Shaping a nanobody against a DNA polymerase beta domain protein

The starting design was a nanobody of 122 residues, modelled against the DNA polymerase beta domain protein region from Leptonema illini. Its CDR2 loop lay along a strand of the target, while CDR1 and CDR3 met a neighbouring helix. Every structure and binding effect described here was computed, not measured.

Target sequence: MTLEAEARKRMVACLTETPIESAYLFGSYATGQAEADSDVDILVKLPPEVNLLQLAKIKRSLEKATGKRVDLLTEEGIAPDIRPFVNRQKILIYERHR

Starting nanobody: QVQLVESGGGSVQPGESLRLSCQASGRPISAGLVAWYRQAPGKQRELVARIFGPSLITYGDSAWGRFTISRDNTRNTVYLQMTSLNVEDTAVYYCNGEFLSDDDGDLVYEYWGRGTQVTVSS

Computed backbone of the complex, before any changes:
């Protein structure tokens, strides 16, 4: 299964209110292999000044928007051997414009 | 409440490796945003690496490509694996932890370890 279009719209609305610079969907929701209890995997570009409170609020807002558990990942957190696969499957859902 | 204890520092030659450990007590490391900072003599403290959850990792510019942060929840420990060390890596390395309040999650408590010295010299 994939994410519903309304859930993706709610996610984008949340992301515009955060300091996140870009966000990609990846993992089972990006490949269409998700099950009902699958986590939503989001690859984010995150300014280093974002503290724990901001991260917790971002995660909670995204979970409310999707109705699902959300896992946030940075590029640096991707295991090197799977990085090419993540980069091929990822789907841009948000990018901050200036 | 939370204590962070660094270990693994020491003196090495350029090109060698070290692994630093930051062991937490009082709270599970899995509940924290844990970071390594370093401060060389005469320089400002700088971020080396930080980790929250299993995959939210950020590296500072000086560490990228050479250092790896990881955690072991069963040992309540965060590691910094440092490779290809050079003299510019000589510094005191500090563990930092941020933890949310248990009561409402609206407050962050910050803790620092005492630091561990890393010296790279020929």
């Amino acid at each position: 299964m994939t994410l519903e279009a309304e859930a993706r719209k709610r996610m984008v609305a949340c992301l515009t209110e955060t300091p996140i610079e870009s966000a990609y969907l990846f993992g089972s929701y990006a490949t269409g292999q998700a099950e009902a209890d699958s986590d939503v995997d989001i690859l984010v570009k995150l300014p280093p000044e974002v503290n724990l409170l901001q991260l917790a609020k971002i995660k909670r807002s995204l979970e409310k928007a999707t109705g699902k558990r959300v896992d946030l990942l940075t590029e640096e957190g991707i295991a090197p051997d799977i990085r090419p696969f993540v980069n091929r499957q990822k789907i841009l859902i948000y990018e901050r414009h200036r | 409440q939370v204590q962070l204890v660094e270990s693994g520092g020491g003196s090495v030659q350029p090109g060698e490796s070290l692994r630093l450990s930051c062991q937490a007590s009082g709270r599970p490391i899995s509940a924290g945003l844990v970071a390594w900072y370093r401060q060389a003599p005469g320089k400002q403290r700088e971020l080396v690496a930080r980790i929250f959850g299993p995959s939210l990792i950020t590296y500072g510019d000086s560490a990228w490509g050479r250092f790896t942060i990881s955690r072991d929840n069963t040992r309540n420990t965060v590691y910094l694996q440092m490779t290809s060390l050079n003299v510019e890596d000589t510094a005191v390395y500090y563990c930092n932890g941020e933890f949310l309040s248990d009561d409402d999650g609206d407050l962050v408590y910050e803790y620092w370890g005492r630091g561990t010295q890393v010296t790279v010299s020929s």

Residues are numbered sequentially along each chain, not by an antibody scheme. Binder residues L33, F52, E98 and L100 gathered around target L52, with E98 also hydrogen bonded to its backbone. The binder's S55, L56, I57 and Y59 followed the target from L72 to G77, and its R50 bonded to the backbone of target P48 and V50. Binder V108 rested on target L53, and the backbone of binder G105 reached target R60.

Round 1 introduced L56S/Y59H in CDR2, and predicted affinity was far lower. Binder L56 had lain against target L72 and T74, and binder Y59 against target E76. The variant could not be placed reliably, so its contacts were unknown, and this round alone could not separate the two mutations. Neither was kept.

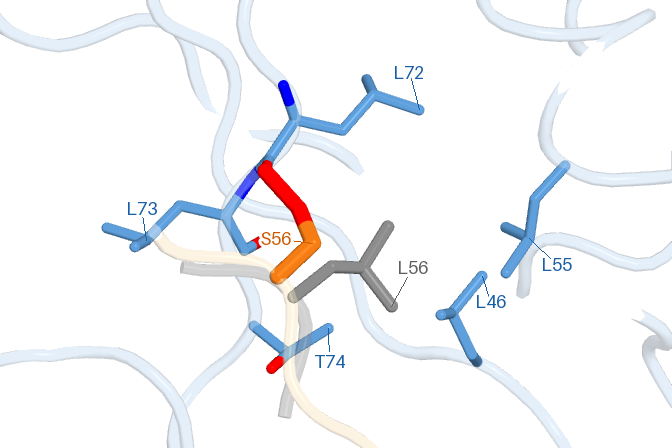
L56S is shown with target L46, L55, L72, L73 and T74, with the old side chain gray, the new one orange and the target residues blue. These views use one predicted model apiece and draw its polar contacts as dashes; the text follows the consensus of the predictions, so the two can differ.

Round 2 tested L100W in CDR3 and left predicted affinity about the same. The leucine had touched target L52, and the tryptophan also reached L53 and A56. Binder S55 gained a hydrogen bond to the backbone of target L72, and binder V108 met target L52. There was apparently room for a large ring, but the added contacts brought no clear benefit, and leucine stayed.

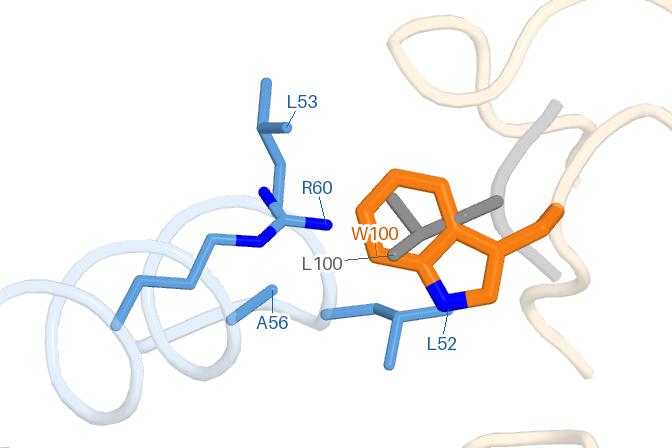
L100W is shown with target L52, L53, A56 and R60.

In round 3, Y59H alone was about as likely to bind as the starting design, by the model. Histidine preserved the tyrosine's contact with target E76 and added a hydrogen bond to it, but was not adopted. This tolerance pointed to L56S as the probable cause of the loss in round 1, where a small polar side chain had replaced a hydrophobic one.

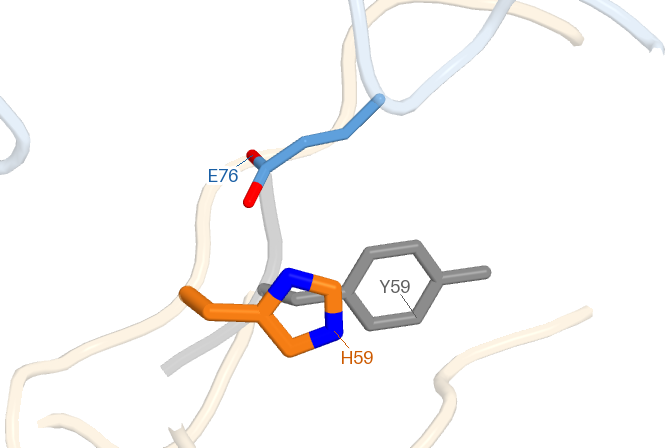
Y59H is shown beside target E76.

Round 4 combined T58L/F99W, in CDR2 and CDR3, and predicted affinity was higher. The threonine had only grazed target E76, whereas the leucine brushed L46, P47, P48, T74 and E76. Binder position 99 scarcely reached target L52 with either ring. Such light contacts did not explain the gain, and neither mutation could be credited separately. Both went forward in the best design so far.

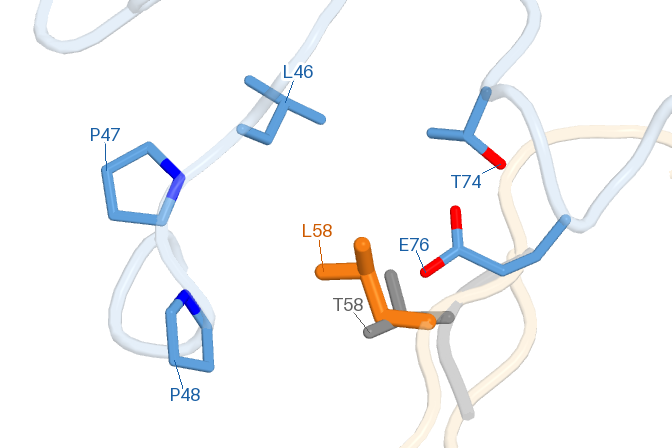
T58L is shown with target L46, P47, P48, T74 and E76.

Round 5 added L33F in CDR1, making the nanobody more likely to bind, by the model. Where leucine had met only target L52, phenylalanine covered N51, L52 and L55. Binder L47 and L58 also settled against target P48. The broad ring probably filled the space at the start of the target helix more completely, and this variant became the best design so far.

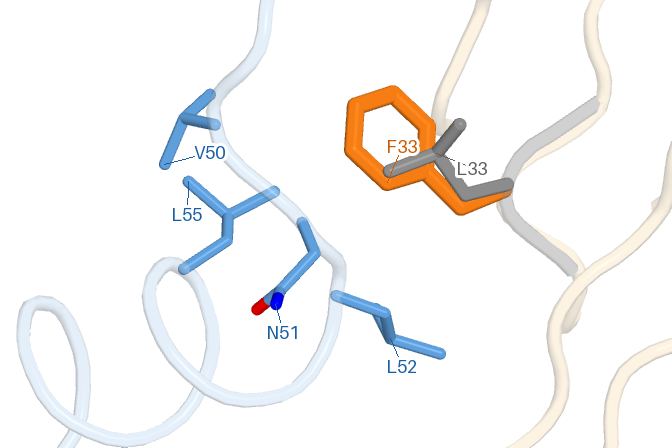
L33F is shown with target V50, N51, L52 and L55.

Round 6 tried E98F in CDR3, and predicted affinity fell far below that of the best design so far. The glutamate had both touched target L52 and bonded to its backbone. No dependable placement emerged for the variant, but a phenylalanine side chain cannot accept that hydrogen bond, which plausibly contributed to the loss. Glutamate was retained.

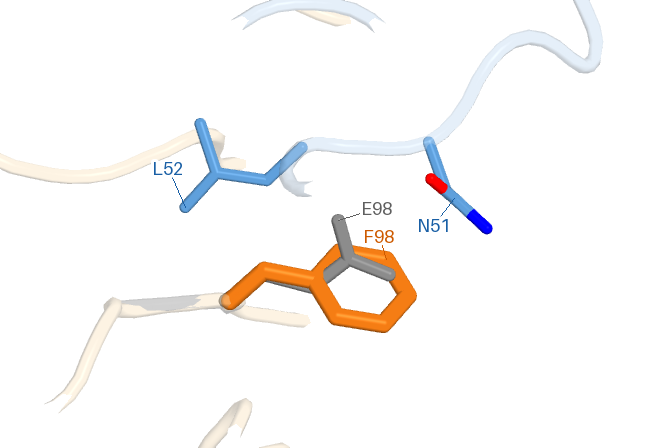
E98F is shown with target N51 and L52, with the variant laid onto the earlier design's pose.

With P54D in CDR2, round 7 left predicted affinity essentially unchanged. Proline and aspartate each only skimmed target G77, so the new charge seemed to have little to interact with at this edge of the interface. The mutation was not carried forward.

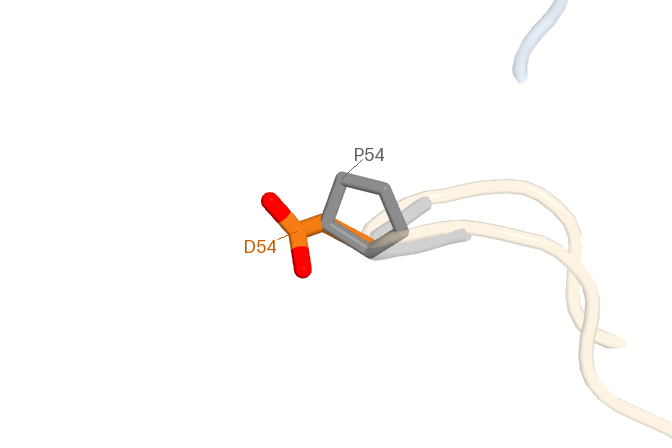
P54D is shown in close-up on the binder.

Round 8 made I57T in CDR2, and the model found the variant far less likely to bind. The backbone hydrogen bond to target T74 survived, as did contact with G77, and threonine added a bond to the G77 backbone. Contact with target E76, however, disappeared. The isoleucine's larger nonpolar surface appeared to be worth more than an extra hydrogen bond, and it stayed.

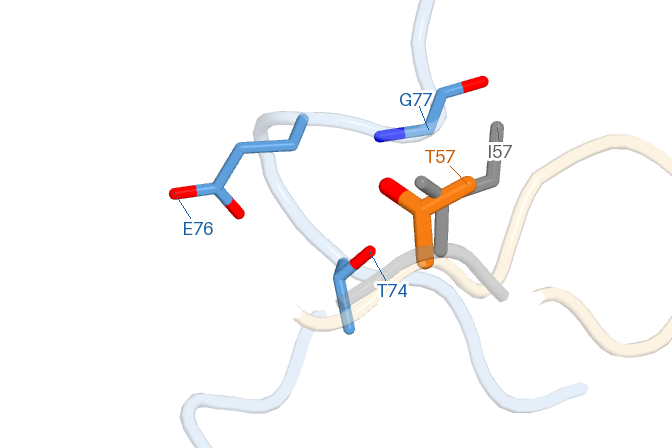
I57T is shown with target T74, E76 and G77.

Round 9 tested E98Q, which lowered predicted affinity. Although similar in size to glutamate, glutamine lost the bond to the backbone of target L52 and hardly touched that residue. Binder L47, L56 and V108 also lost their respective contacts with target P48, T74 and L53. Together with E98F, this suggested a need for the carboxylate, a good partner for the exposed backbone NH groups at the start of a helix. The mutation was dropped.

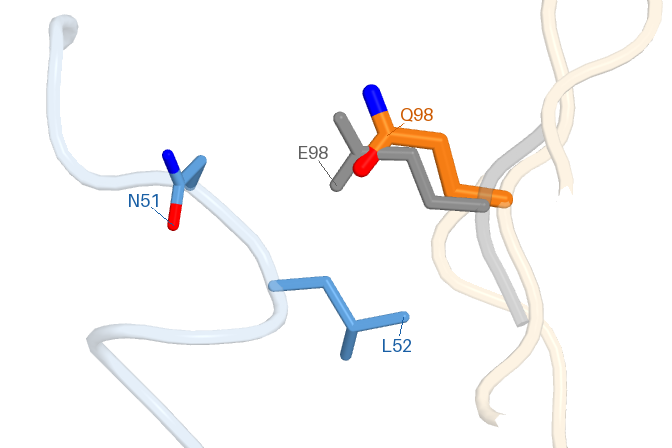
E98Q is shown with target N51 and L52.

In round 10, S55T in CDR2 made no appreciable difference to predicted affinity. Threonine still leaned on target L73 and kept the backbone-to-backbone hydrogen bond with T74, although a further bond to T74 was absent. A pairing between main chains can tolerate a similar side chain, which may explain the result. Serine remained.

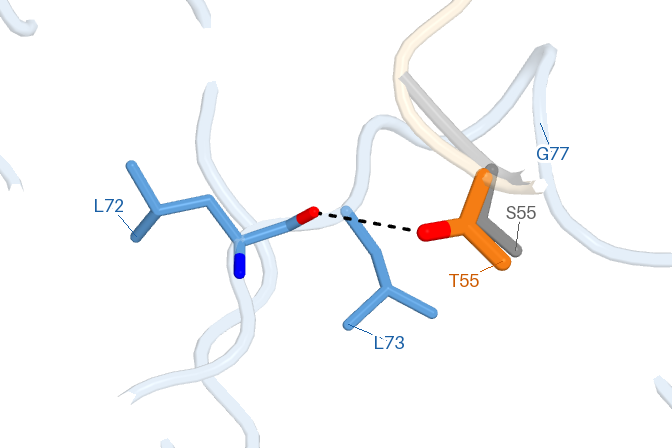
S55T is shown with target L72, L73 and G77.

Round 11 introduced R50A in CDR2, and predicted affinity was much lower. In the best design so far, the arginine bonded to the backbone of target V50, whereas alanine made no lasting contact. Binder F52 and L56 lost contact with target L55 and L72 respectively, and binder L58 shifted from target P48 to L46. The long hydrogen bond donor probably helped position its neighbours as well, and it was retained.

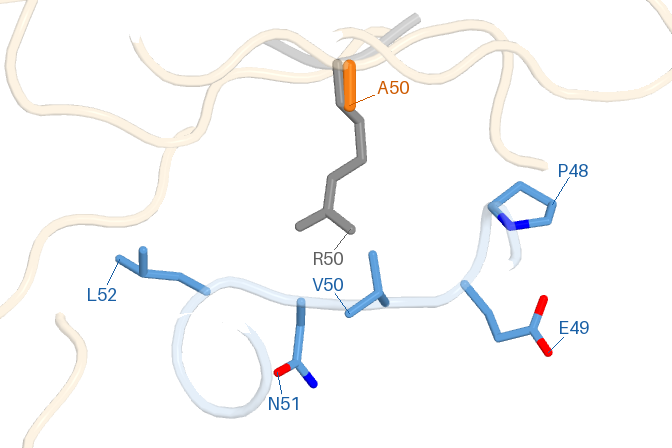
R50A is shown with target P48, E49, V50, N51 and L52.

Round 12 paired F33G/L100S, giving a design that was less likely to bind, by the model. Binder F33 had covered target N51, L52 and L55, and binder L100 had met target L52 and A56. Both replacements merely grazed target L52, although binder F52 picked up a contact with target N51. Lost hydrophobic cover was a likely cause, but the share of each mutation was unknown. Both were discarded.

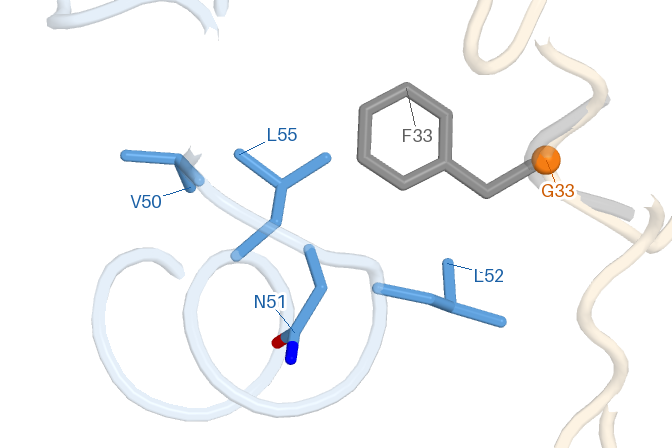
F33G is shown with target V50, N51, L52 and L55.

Round 13 tried L56T, and predicted affinity went down. The leucine had nestled against target L55, L72 and T74, and threonine exchanged those contacts for a hydrogen bond to the L72 backbone. Binder L58 gained contact with target L46, while binder V108 lost target L53. In keeping with round 1, the site seemed to prefer hydrophobic bulk to a small hydroxyl side chain, and leucine stayed.

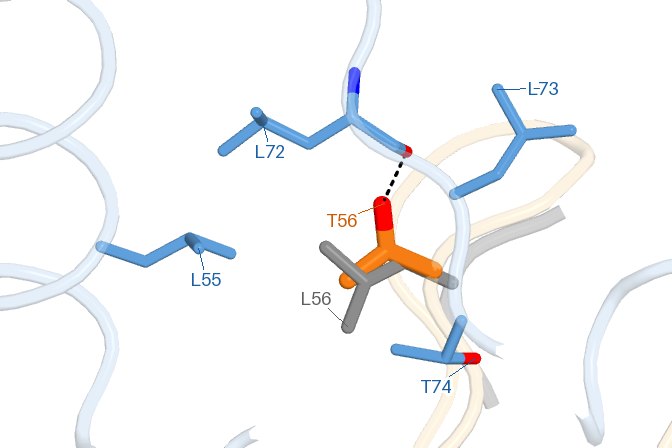
L56T is shown with target L55, L72, L73 and T74.

In round 14, P54T made the nanobody less likely to bind, by the model. Like proline, threonine scarcely reached target G77, but binder L47 lost contact with target P48, and binder L56 with target T74. The local contacts did not explain why threonine was costly when aspartate had been tolerated. Proline was kept.

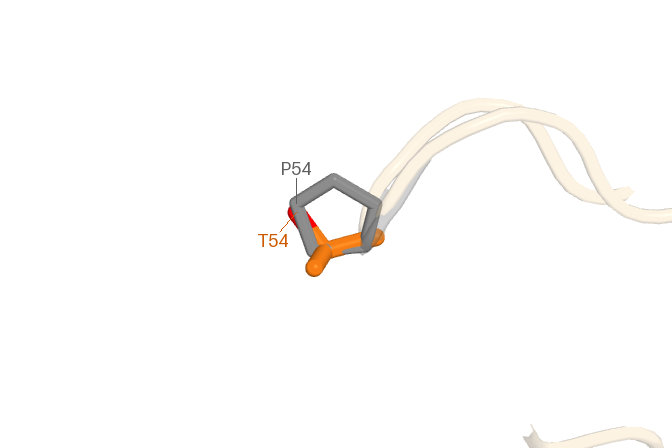
P54T is shown in close-up on the binder.

Round 15 combined F33I/L58H, and predicted affinity dropped sharply. Binder F33 had rested on target N51, L52 and L55, and binder L58 on target P48, but the variant's position was too uncertain to assign contacts. Losing the ring, introducing a more polar side chain, or both could have been responsible. Neither mutation was kept.

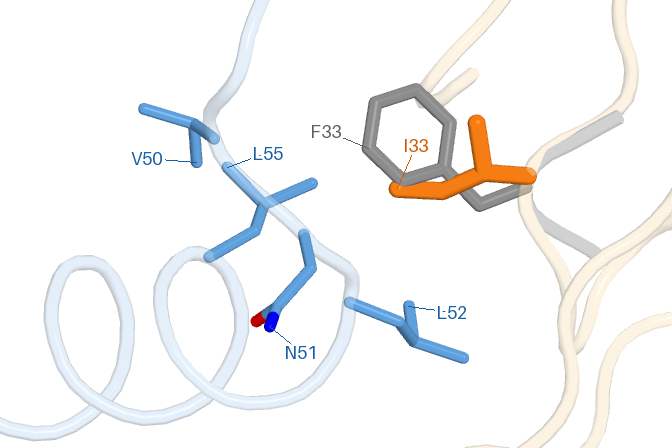
F33I is shown with target V50, N51, L52 and L55.

Round 16 tested V108L in CDR3, and predicted affinity rose. Valine had touched target L53, whereas the longer leucine lay against N51 and L52. Binder L100 now met target L53 and binder E98 gained contact with target N51, although binder L58 lost target P48. The extra reach apparently let CDR3 fit more closely around the start of the helix, and the mutation was kept.

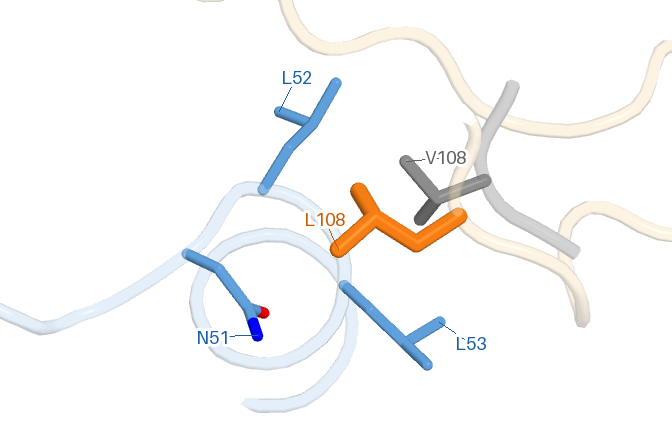
V108L is shown with target N51, L52 and L53.

The best design overall carried L33F/T58L/F99W/V108L. Its predicted affinity was far higher than that of the starting design, and its interface was modelled with moderate confidence.

Final nanobody: QVQLVESGGGSVQPGESLRLSCQASGRPISAGFVAWYRQAPGKQRELVARIFGPSLILYGDSAWGRFTISRDNTRNTVYLQMTSLNVEDTAVYYCNGEWLSDDDGDLLYEYWGRGTQVTVSS

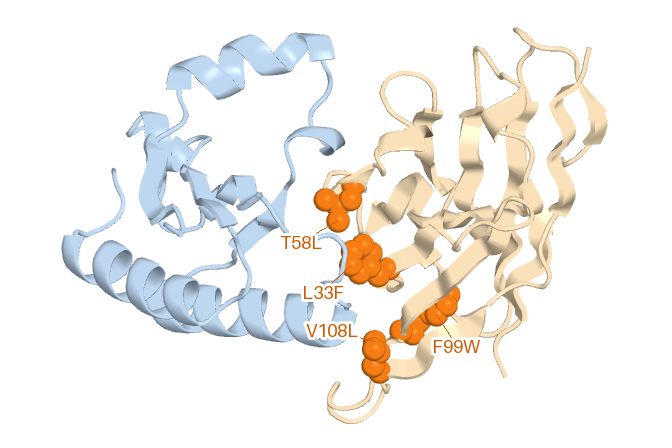
The whole final complex is shown with the target pale blue, the binder pale orange and the side chains that differ from the start as orange spheres.

For this target, the predictions favor hydrophobic cover around its N51, L52, L53 and L55, supplied by the binder's aromatic F33 and F52 and its leucines at 100 and 108. They also favor two charged side chains that bond to the target backbone: binder R50 at target P48 and V50, and binder E98 at target L52. Along the target stretch from L72 to G77, they favor backbone pairing through binder position 55, followed by the nonpolar side chains of binder L56 and I57. Binder L58 and W99 are supported only as a pair.

The predictions argue against small polar residues at binder positions 56 and 57, against shortening R50 or neutralizing E98, and against shrinking 33 and 100 together. P54T and the combination F33I/L58H are also disfavored. Binder positions 55 and 59 tolerate similar side chains, but an added hydrogen bond is not expected to help when it costs close packing.